An exposed tyrosine on a helix marks this site on the TonB C-terminal domain-containing protein from Xanthomonadaceae. Nearby, a leucine and a valine on strands add hydrophobic surface, with arginines and acidic residues around them.

Target sequence: MPAAVSTARAAFVAGVLALCGLATPGAGRADDALEARYRMALHQAVQSQWRKPDIAGDVRCRVLVRQLPGGDVVSVEPVLECGFDASARQSLLEAVYRASPLPYAGFERVFERQLVITFTSGAP

Starting minibinder, 91 residues: DSDEKLRRIFRDFKRAVRKEYRKEIKEAKKKKLKRIIRPLRVRFRVRNKNGEELEGEFPVRVVYDPDRSEDYPYYGKDVAEFMYEVEKFLQ

All structures and binding effects here come from computation, not measurement. Each trial alters the parent, meaning the best design so far, and every substitution is in the binder.

## Trial 1: Positions 6 and 10

Tyrosine goes in place of Leu6 and methionine in place of Phe10, in the first helix. Both original residues touch target Leu68, and Phe10 also meets target Asp72 and Val74. Predicted affinity falls far below the parent's. No reliable bound arrangement emerges, possibly because the pair disrupts the fit around target Leu68.

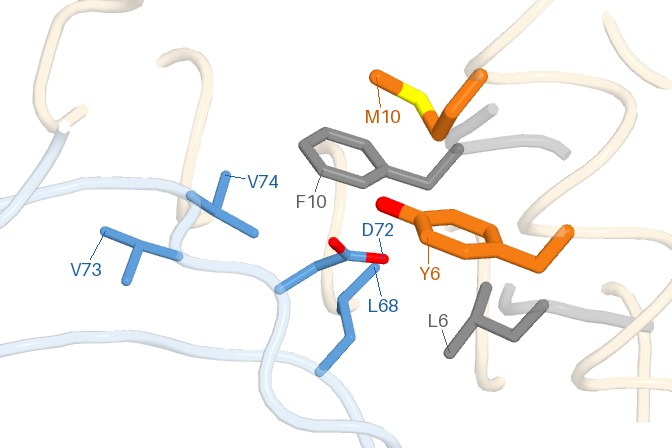
Tyrosine in place of Leu6 and methionine in place of Phe10 are overlaid on the parent's pose, old side chains gray, new ones orange, and target Leu68, Asp72 and Val74 blue. Each close-up shows one of several predicted models, with close polar atoms joined by dashes; the discussion ignores those that don't recur across predictions.

## Trial 2: Positions 7 and 84

This variant has alanine in place of Arg7, which only grazes the target, and valine in place of Tyr84, which touches target Arg113 and hydrogen-bonds to the target's Gln67 backbone. It is expected to attach about as firmly as the parent, which is retained. Val84 makes no lasting contact, but the binder shifts and gains salt bridges to target Arg51 and Arg113, which may compensate.

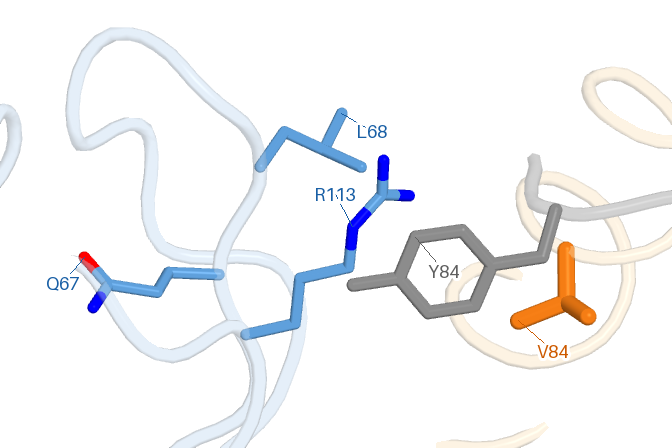
Valine in place of Tyr84 is shown with target Gln67, Leu68 and Arg113.

## Trial 3: Positions 74 and 83

Asparagine goes in place of Tyr74 and threonine in place of Met83. Tyr74, on the third strand, lies against target Leu93 and Tyr97 and hydrogen-bonds to target Glu94, while Met83 touches target Leu68. The pair produces far looser predicted binding. The complex cannot be modelled with confidence, plausibly because smaller, polar side chains leave both hydrophobic patches less covered.

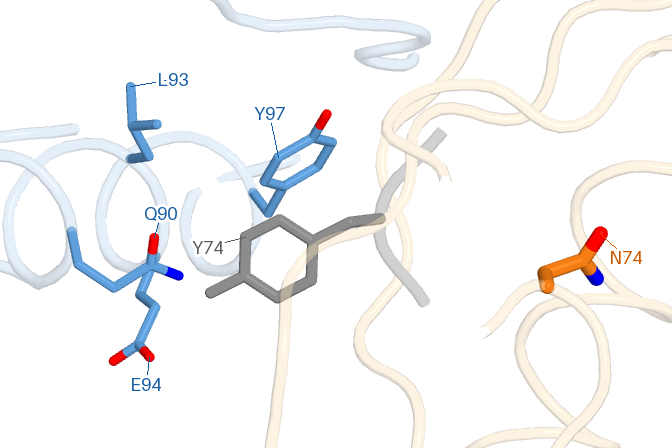
Asparagine in place of Tyr74 is overlaid on the parent's pose beside target Leu93, Glu94 and Tyr97.

## Trial 4: Positions 75 and 80

The substitutions are histidine in place of Tyr75, in a loop, and valine in place of Ala80, in the second helix. Both original residues touch target Val74; Tyr75 also has a backbone hydrogen bond to target Tyr97, and Ala80 meets target Arg66. Computed binding is greatly weakened, with no dependable pose. Histidine may cover the patch poorly, or branched valine may fit badly in the helix.

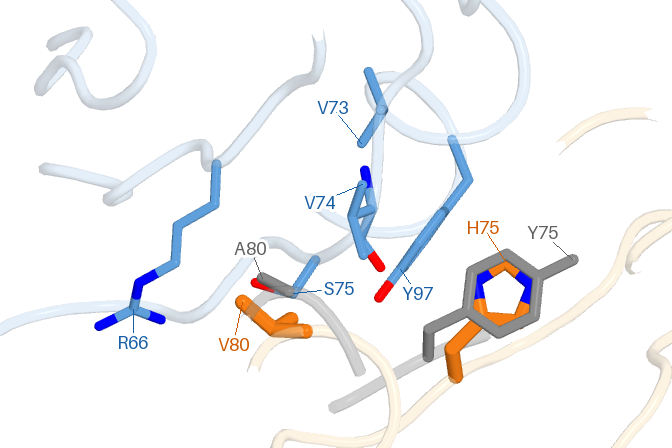
Histidine in place of Tyr75 and valine in place of Ala80 appear with target Arg66, Val74 and Tyr97.

## Trial 5: Position 74

Methionine in place of Tyr74 removes the aromatic side chain that meets target Leu93, Glu94 and Tyr97. The modelled interaction is strengthened, and this variant becomes the parent. Met74 rests on target Tyr97, while the hydrogen bond to Glu94 and that from the binder's Tyr75 backbone disappear. A flexible nonpolar chain probably fits this helix surface well enough to outweigh them.

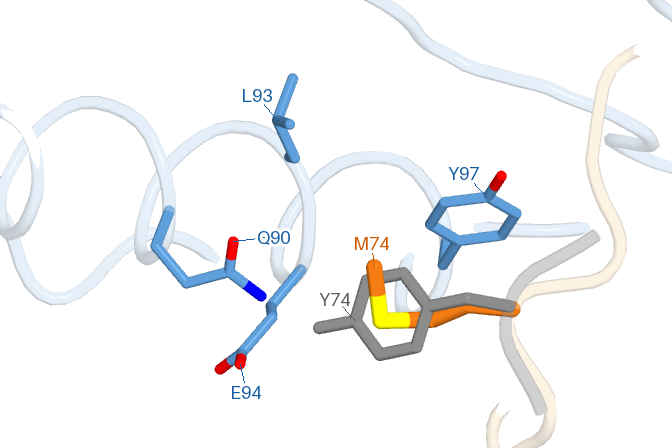
Methionine in place of Tyr74 is shown with target Leu93, Glu94 and Tyr97.

## Trial 6: Positions 10 and 80

Tyrosine goes in place of Phe10, which covers target Leu68, Asp72 and Val74, and glutamine in place of Ala80, which touches target Arg66 and Val74. The result is a weaker predicted binder. Both new residues keep those contacts and add hydrogen bonds to the target backbone, but binder Glu87 loses its salt bridge to target Arg113. That loss, or the cost of burying polar groups, may outweigh the new bonds.

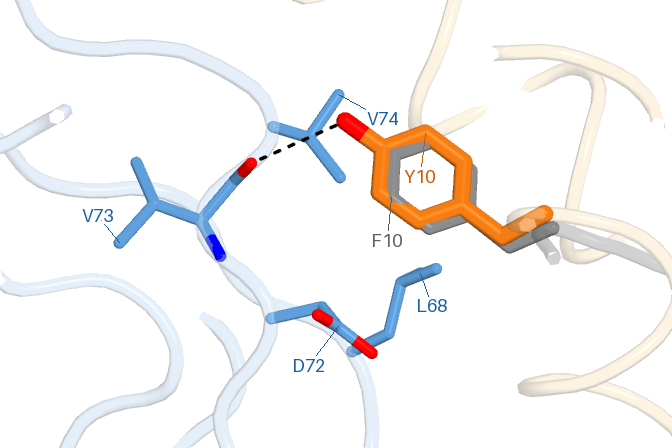
Tyrosine in place of Phe10 appears with target Leu68, Asp72, Val73 and Val74.

## Trial 7: Positions 7 and 68

Consider methionine in place of Arg7 and asparagine in place of Arg68. Arg7 touches target Pro69, while Arg68 hydrogen-bonds to the target's Gln49 backbone and lies against target Arg51 and Arg98. Predicted affinity rises, and both substitutions are carried forward. Met7 meets target Pro69 and Gly70, Asn68 touches target Arg51, and binder Asp65 and Glu70 gain salt bridges to that arginine. Relief of charge repulsion is a likely contributor, although neither substitution is tested alone.

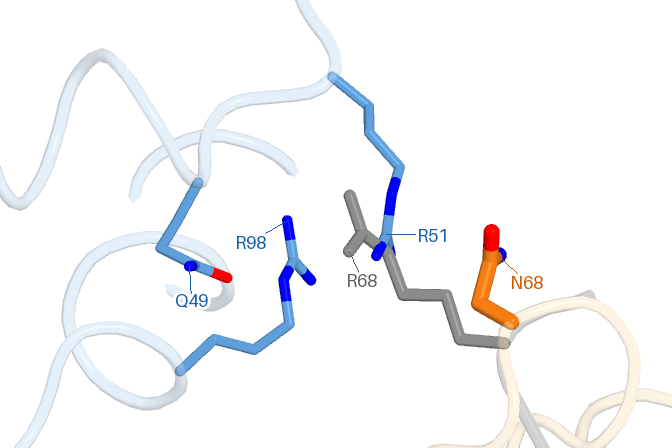
Asparagine in place of Arg68 is shown with target Gln49, Arg51 and Arg98.

## Trial 8: Positions 67 and 77

Glutamate goes in place of both Asp67, which has no stable target contact, and Lys77, which sits near the like charge of target Arg66. The binder is expected to hold about as firmly, and the parent stays. Binder Glu77 forms a salt bridge with target Arg66 and a hydrogen bond to target Ser75, but it also approaches the target's own Glu77, which may cancel the benefit.

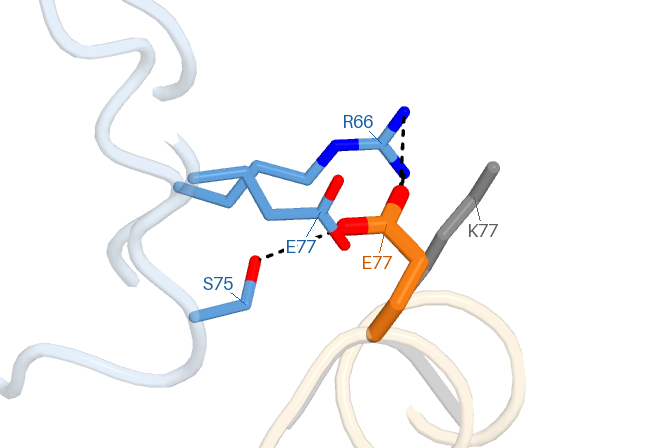
Glutamate in place of Lys77 appears with target Arg66, Ser75 and Glu77.

## Trial 9: Positions 10 and 68

This variant has valine in place of Phe10, which spans target Leu68, Asp72 and Val74, and tyrosine in place of Asn68, which touches target Arg51. Together they produce much looser predicted binding. Val10 reaches only target Leu68, and binder Leu6 loses that contact. Tyr68 hydrogen-bonds to target Arg98 and the Arg51 backbone, but the salt bridges to Arg51 vanish. Losses in either region could be responsible.

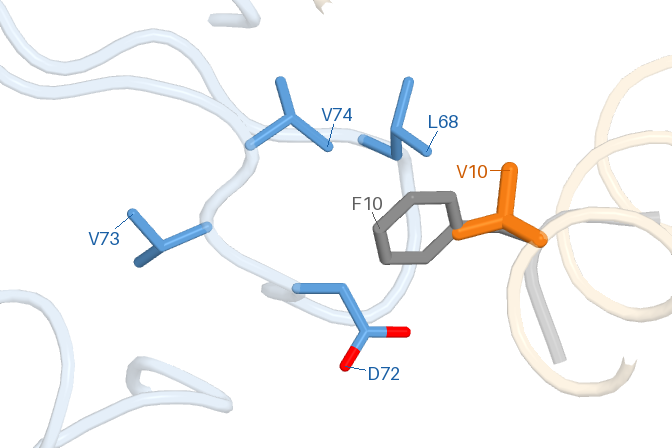
Valine in place of Phe10 is shown with target Leu68, Asp72 and Val74.

## Trial 10: Positions 3 and 75

Phenylalanine goes in place of Asp3, which touches target Pro69 and pairs with target Arg113, and isoleucine in place of Tyr75, which rests on target Val74. Computed binding is far weaker than the parent's. No convincing pose is found, so contacts cannot show whether the lost charge or the altered loop matters more.

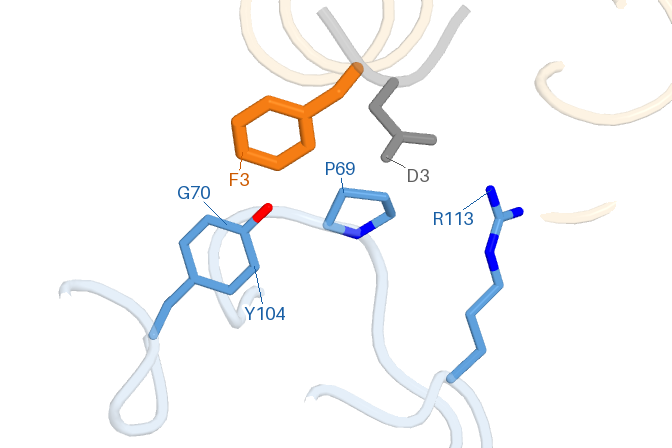
Phenylalanine in place of Asp3 is overlaid on the parent's pose near target Pro69 and Arg113.

## Trial 11: Positions 72 and 80

The substitutions are arginine in place of Tyr72 and valine in place of Ala80. Tyr72 lies on target Tyr97 and Arg98, hydrogen-bonding to the latter, and Ala80 meets target Arg66 and Val74. The modelled interaction is severely weakened, and the binder's placement becomes uncertain. Repulsion from target Arg98 is plausible, though Val80 also accompanies the loss in trial 4.

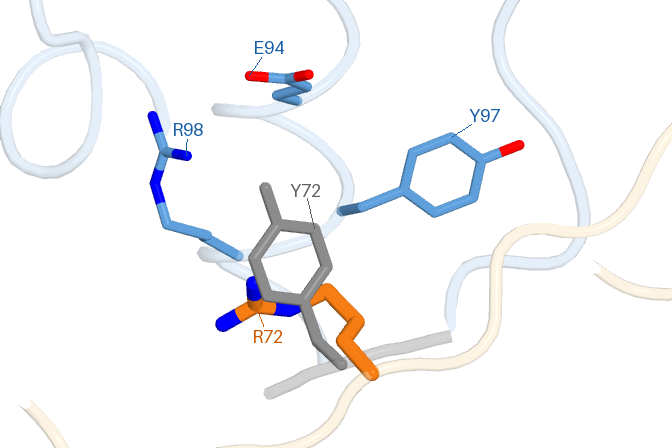
Arginine in place of Tyr72 appears with target Glu94, Tyr97 and Arg98.

## Trial 12: Positions 7 and 70

Arginine goes in place of both Met7, which touches target Pro69 and Gly70, and Glu70, which forms salt bridges with target Arg51 and Arg98. This leaves a weaker predicted binder. Arg7 keeps the methionine's contacts, whereas Arg70 makes only a hydrogen bond to the target's Arg98 backbone. The charge reversal seems the likelier cause, but it is not isolated.

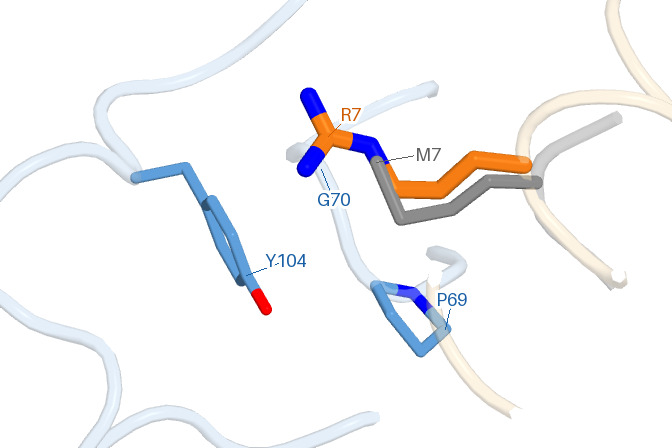
Arginine in place of Met7 is shown with target Pro69, Gly70 and Tyr104.

## Trial 13: Positions 49 and 67

Consider glutamate in place of both Lys49 and Asp67, loop residues without persistent target contacts. Predicted affinity is essentially unchanged, and the parent is kept. Neither glutamate engages the target, which probably explains the tolerance, even though binder Asp65 loses its salt bridge to target Arg51.

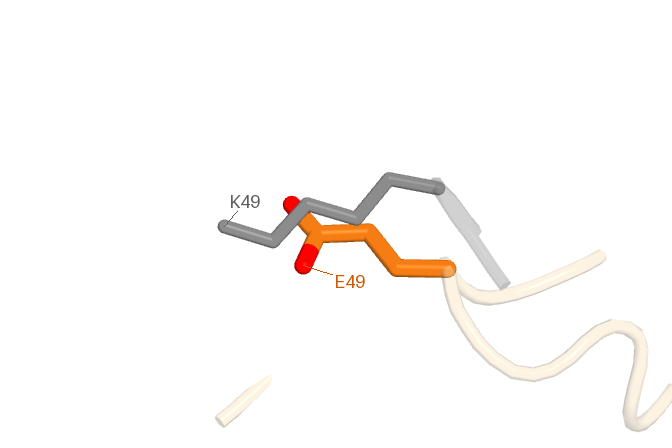
Glutamate in place of Lys49 is shown with no target residue near enough to draw.

## Trial 14: Positions 74 and 87

This variant carries phenylalanine in place of Met74, which rests on target Tyr97, and lysine in place of Glu87, which pairs with target Arg113. It is expected to attach far less firmly, and no trustworthy complex results. Lysine may repel Arg113, and the rigid ring may fit less well than methionine.

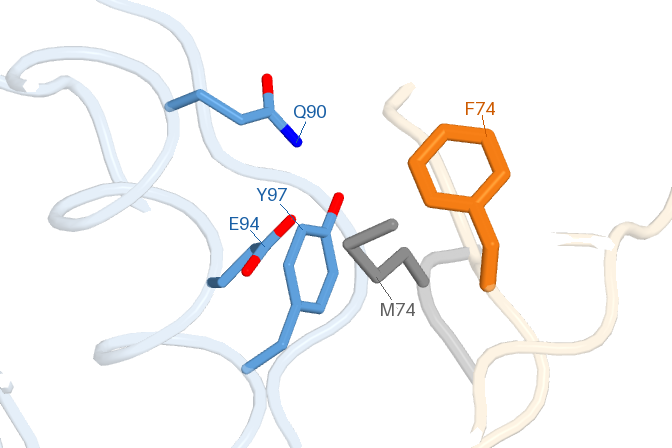
Phenylalanine in place of Met74 is overlaid on the parent's pose beside target Gln90, Glu94 and Tyr97.

## Trial 15: Positions 72 and 77

Leucine goes in place of Tyr72, which contacts target Tyr97 and Arg98, and glutamate in place of Lys77, near target Arg66. The pair produces tighter predicted binding and gives the new parent. Leu72 gives up the hydrogen bond to target Arg98 but nestles against target Glu94, Tyr97 and Arg98, while binder Ile37 and Val63 gain contacts along the same helix. Binder Glu77 pairs with target Arg66. Since that pairing brings no clear gain in trial 8, better packing around leucine is the likelier explanation.

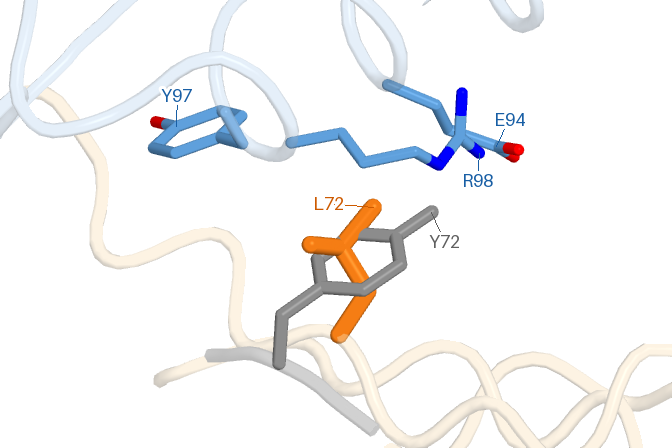
Leucine in place of Tyr72 appears with target Glu94, Tyr97 and Arg98.

## Trial 16: Position 3

Glutamate in place of Asp3 lengthens a side chain that touches target Pro69. Computed binding is about the same, so the parent stands. Glu3 keeps that contact and adds a salt bridge to target Arg113, perhaps too exposed to water to contribute much.

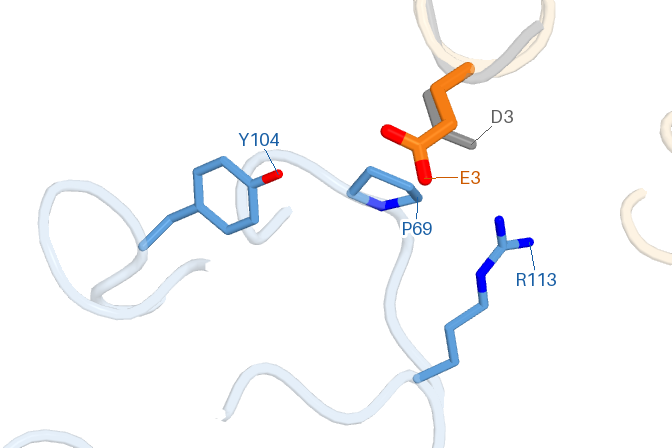
Glutamate in place of Asp3 is shown with target Pro69, Tyr104 and Arg113.

## Trial 17: Position 77

Lysine in place of Glu77 restores the starting residue at a position contacting target Arg66, Ser75 and Glu77. The modelled interaction is roughly preserved, and the parent keeps its glutamate. Lys77 touches target Glu77 and lies near target Arg66, which loses its salt bridges to binder positions 77 and 81. These mixed surroundings seem to accept either charge, supporting Leu72 as the main source of the gain in trial 15.

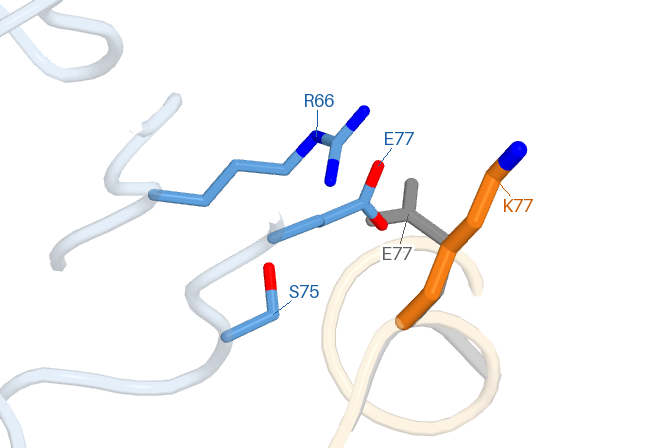
Lysine in place of binder Glu77 appears with target Arg66, Ser75 and Glu77.

## Trial 18: Positions 37 and 72

Threonine goes in place of Ile37, which touches target Gln90, and arginine in place of Leu72, which lies against target Glu94, Tyr97 and Arg98. This leaves a far weaker predicted binder. Thr37 has no firm contact, Arg72 meets only the like-charged target Arg98, and binder Gly76 loses its backbone hydrogen bonds to target Val74 and Tyr97. Repulsion and lost packing may both contribute, consistent with trial 11.

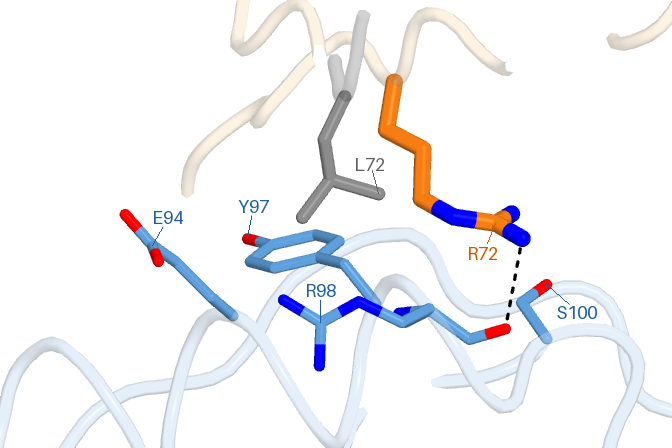
Arginine in place of Leu72 is shown with target Glu94, Tyr97 and Arg98.

## The resulting design and the target's preferences

The best design comes from trial 15 and is predicted to bind far better than the start. It has methionine in place of Arg7, asparagine in place of Arg68, leucine in place of Tyr72, methionine in place of Tyr74 and glutamate in place of Lys77.

Final sequence: DSDEKLMRIFRDFKRAVRKEYRKEIKEAKKKKLKRIIRPLRVRFRVRNKNGEELEGEFPVRVVYDPDNSEDLPMYGEDVAEFMYEVEKFLQ

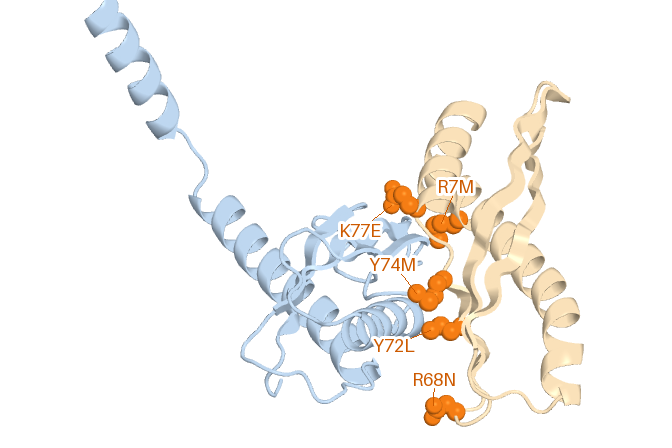
The whole final complex shows the target in pale blue and the binder in pale orange, with side chains that differ from the start as orange spheres.

The predictions favor nonpolar cover on two patches. Against the target helix bearing Tyr97, leucine at binder position 72 and methionine at 74 do better than tyrosines, despite giving up hydrogen bonds. Over target Leu68 and Val74, the favored design keeps Leu6, Phe10, Tyr75, Ala80 and Met83, with the Gly76 backbone bonded to the target. Every variant altering these five side chains fares worse, although each carries two substitutions.

Near target Arg51 and Arg98, the predictions favor acidic or neutral binder residues, such as Glu70 and Asn68, and argue against arginine at 68, 70 or 72. They also lean toward keeping binder Glu87 opposite target Arg113. Binder positions 49, 67 and 77 tolerate the changes tried. Extra salt bridges at the rim bring little predicted gain, and new hydrogen bonds do not appear to make up for lost packing or broken charge pairs.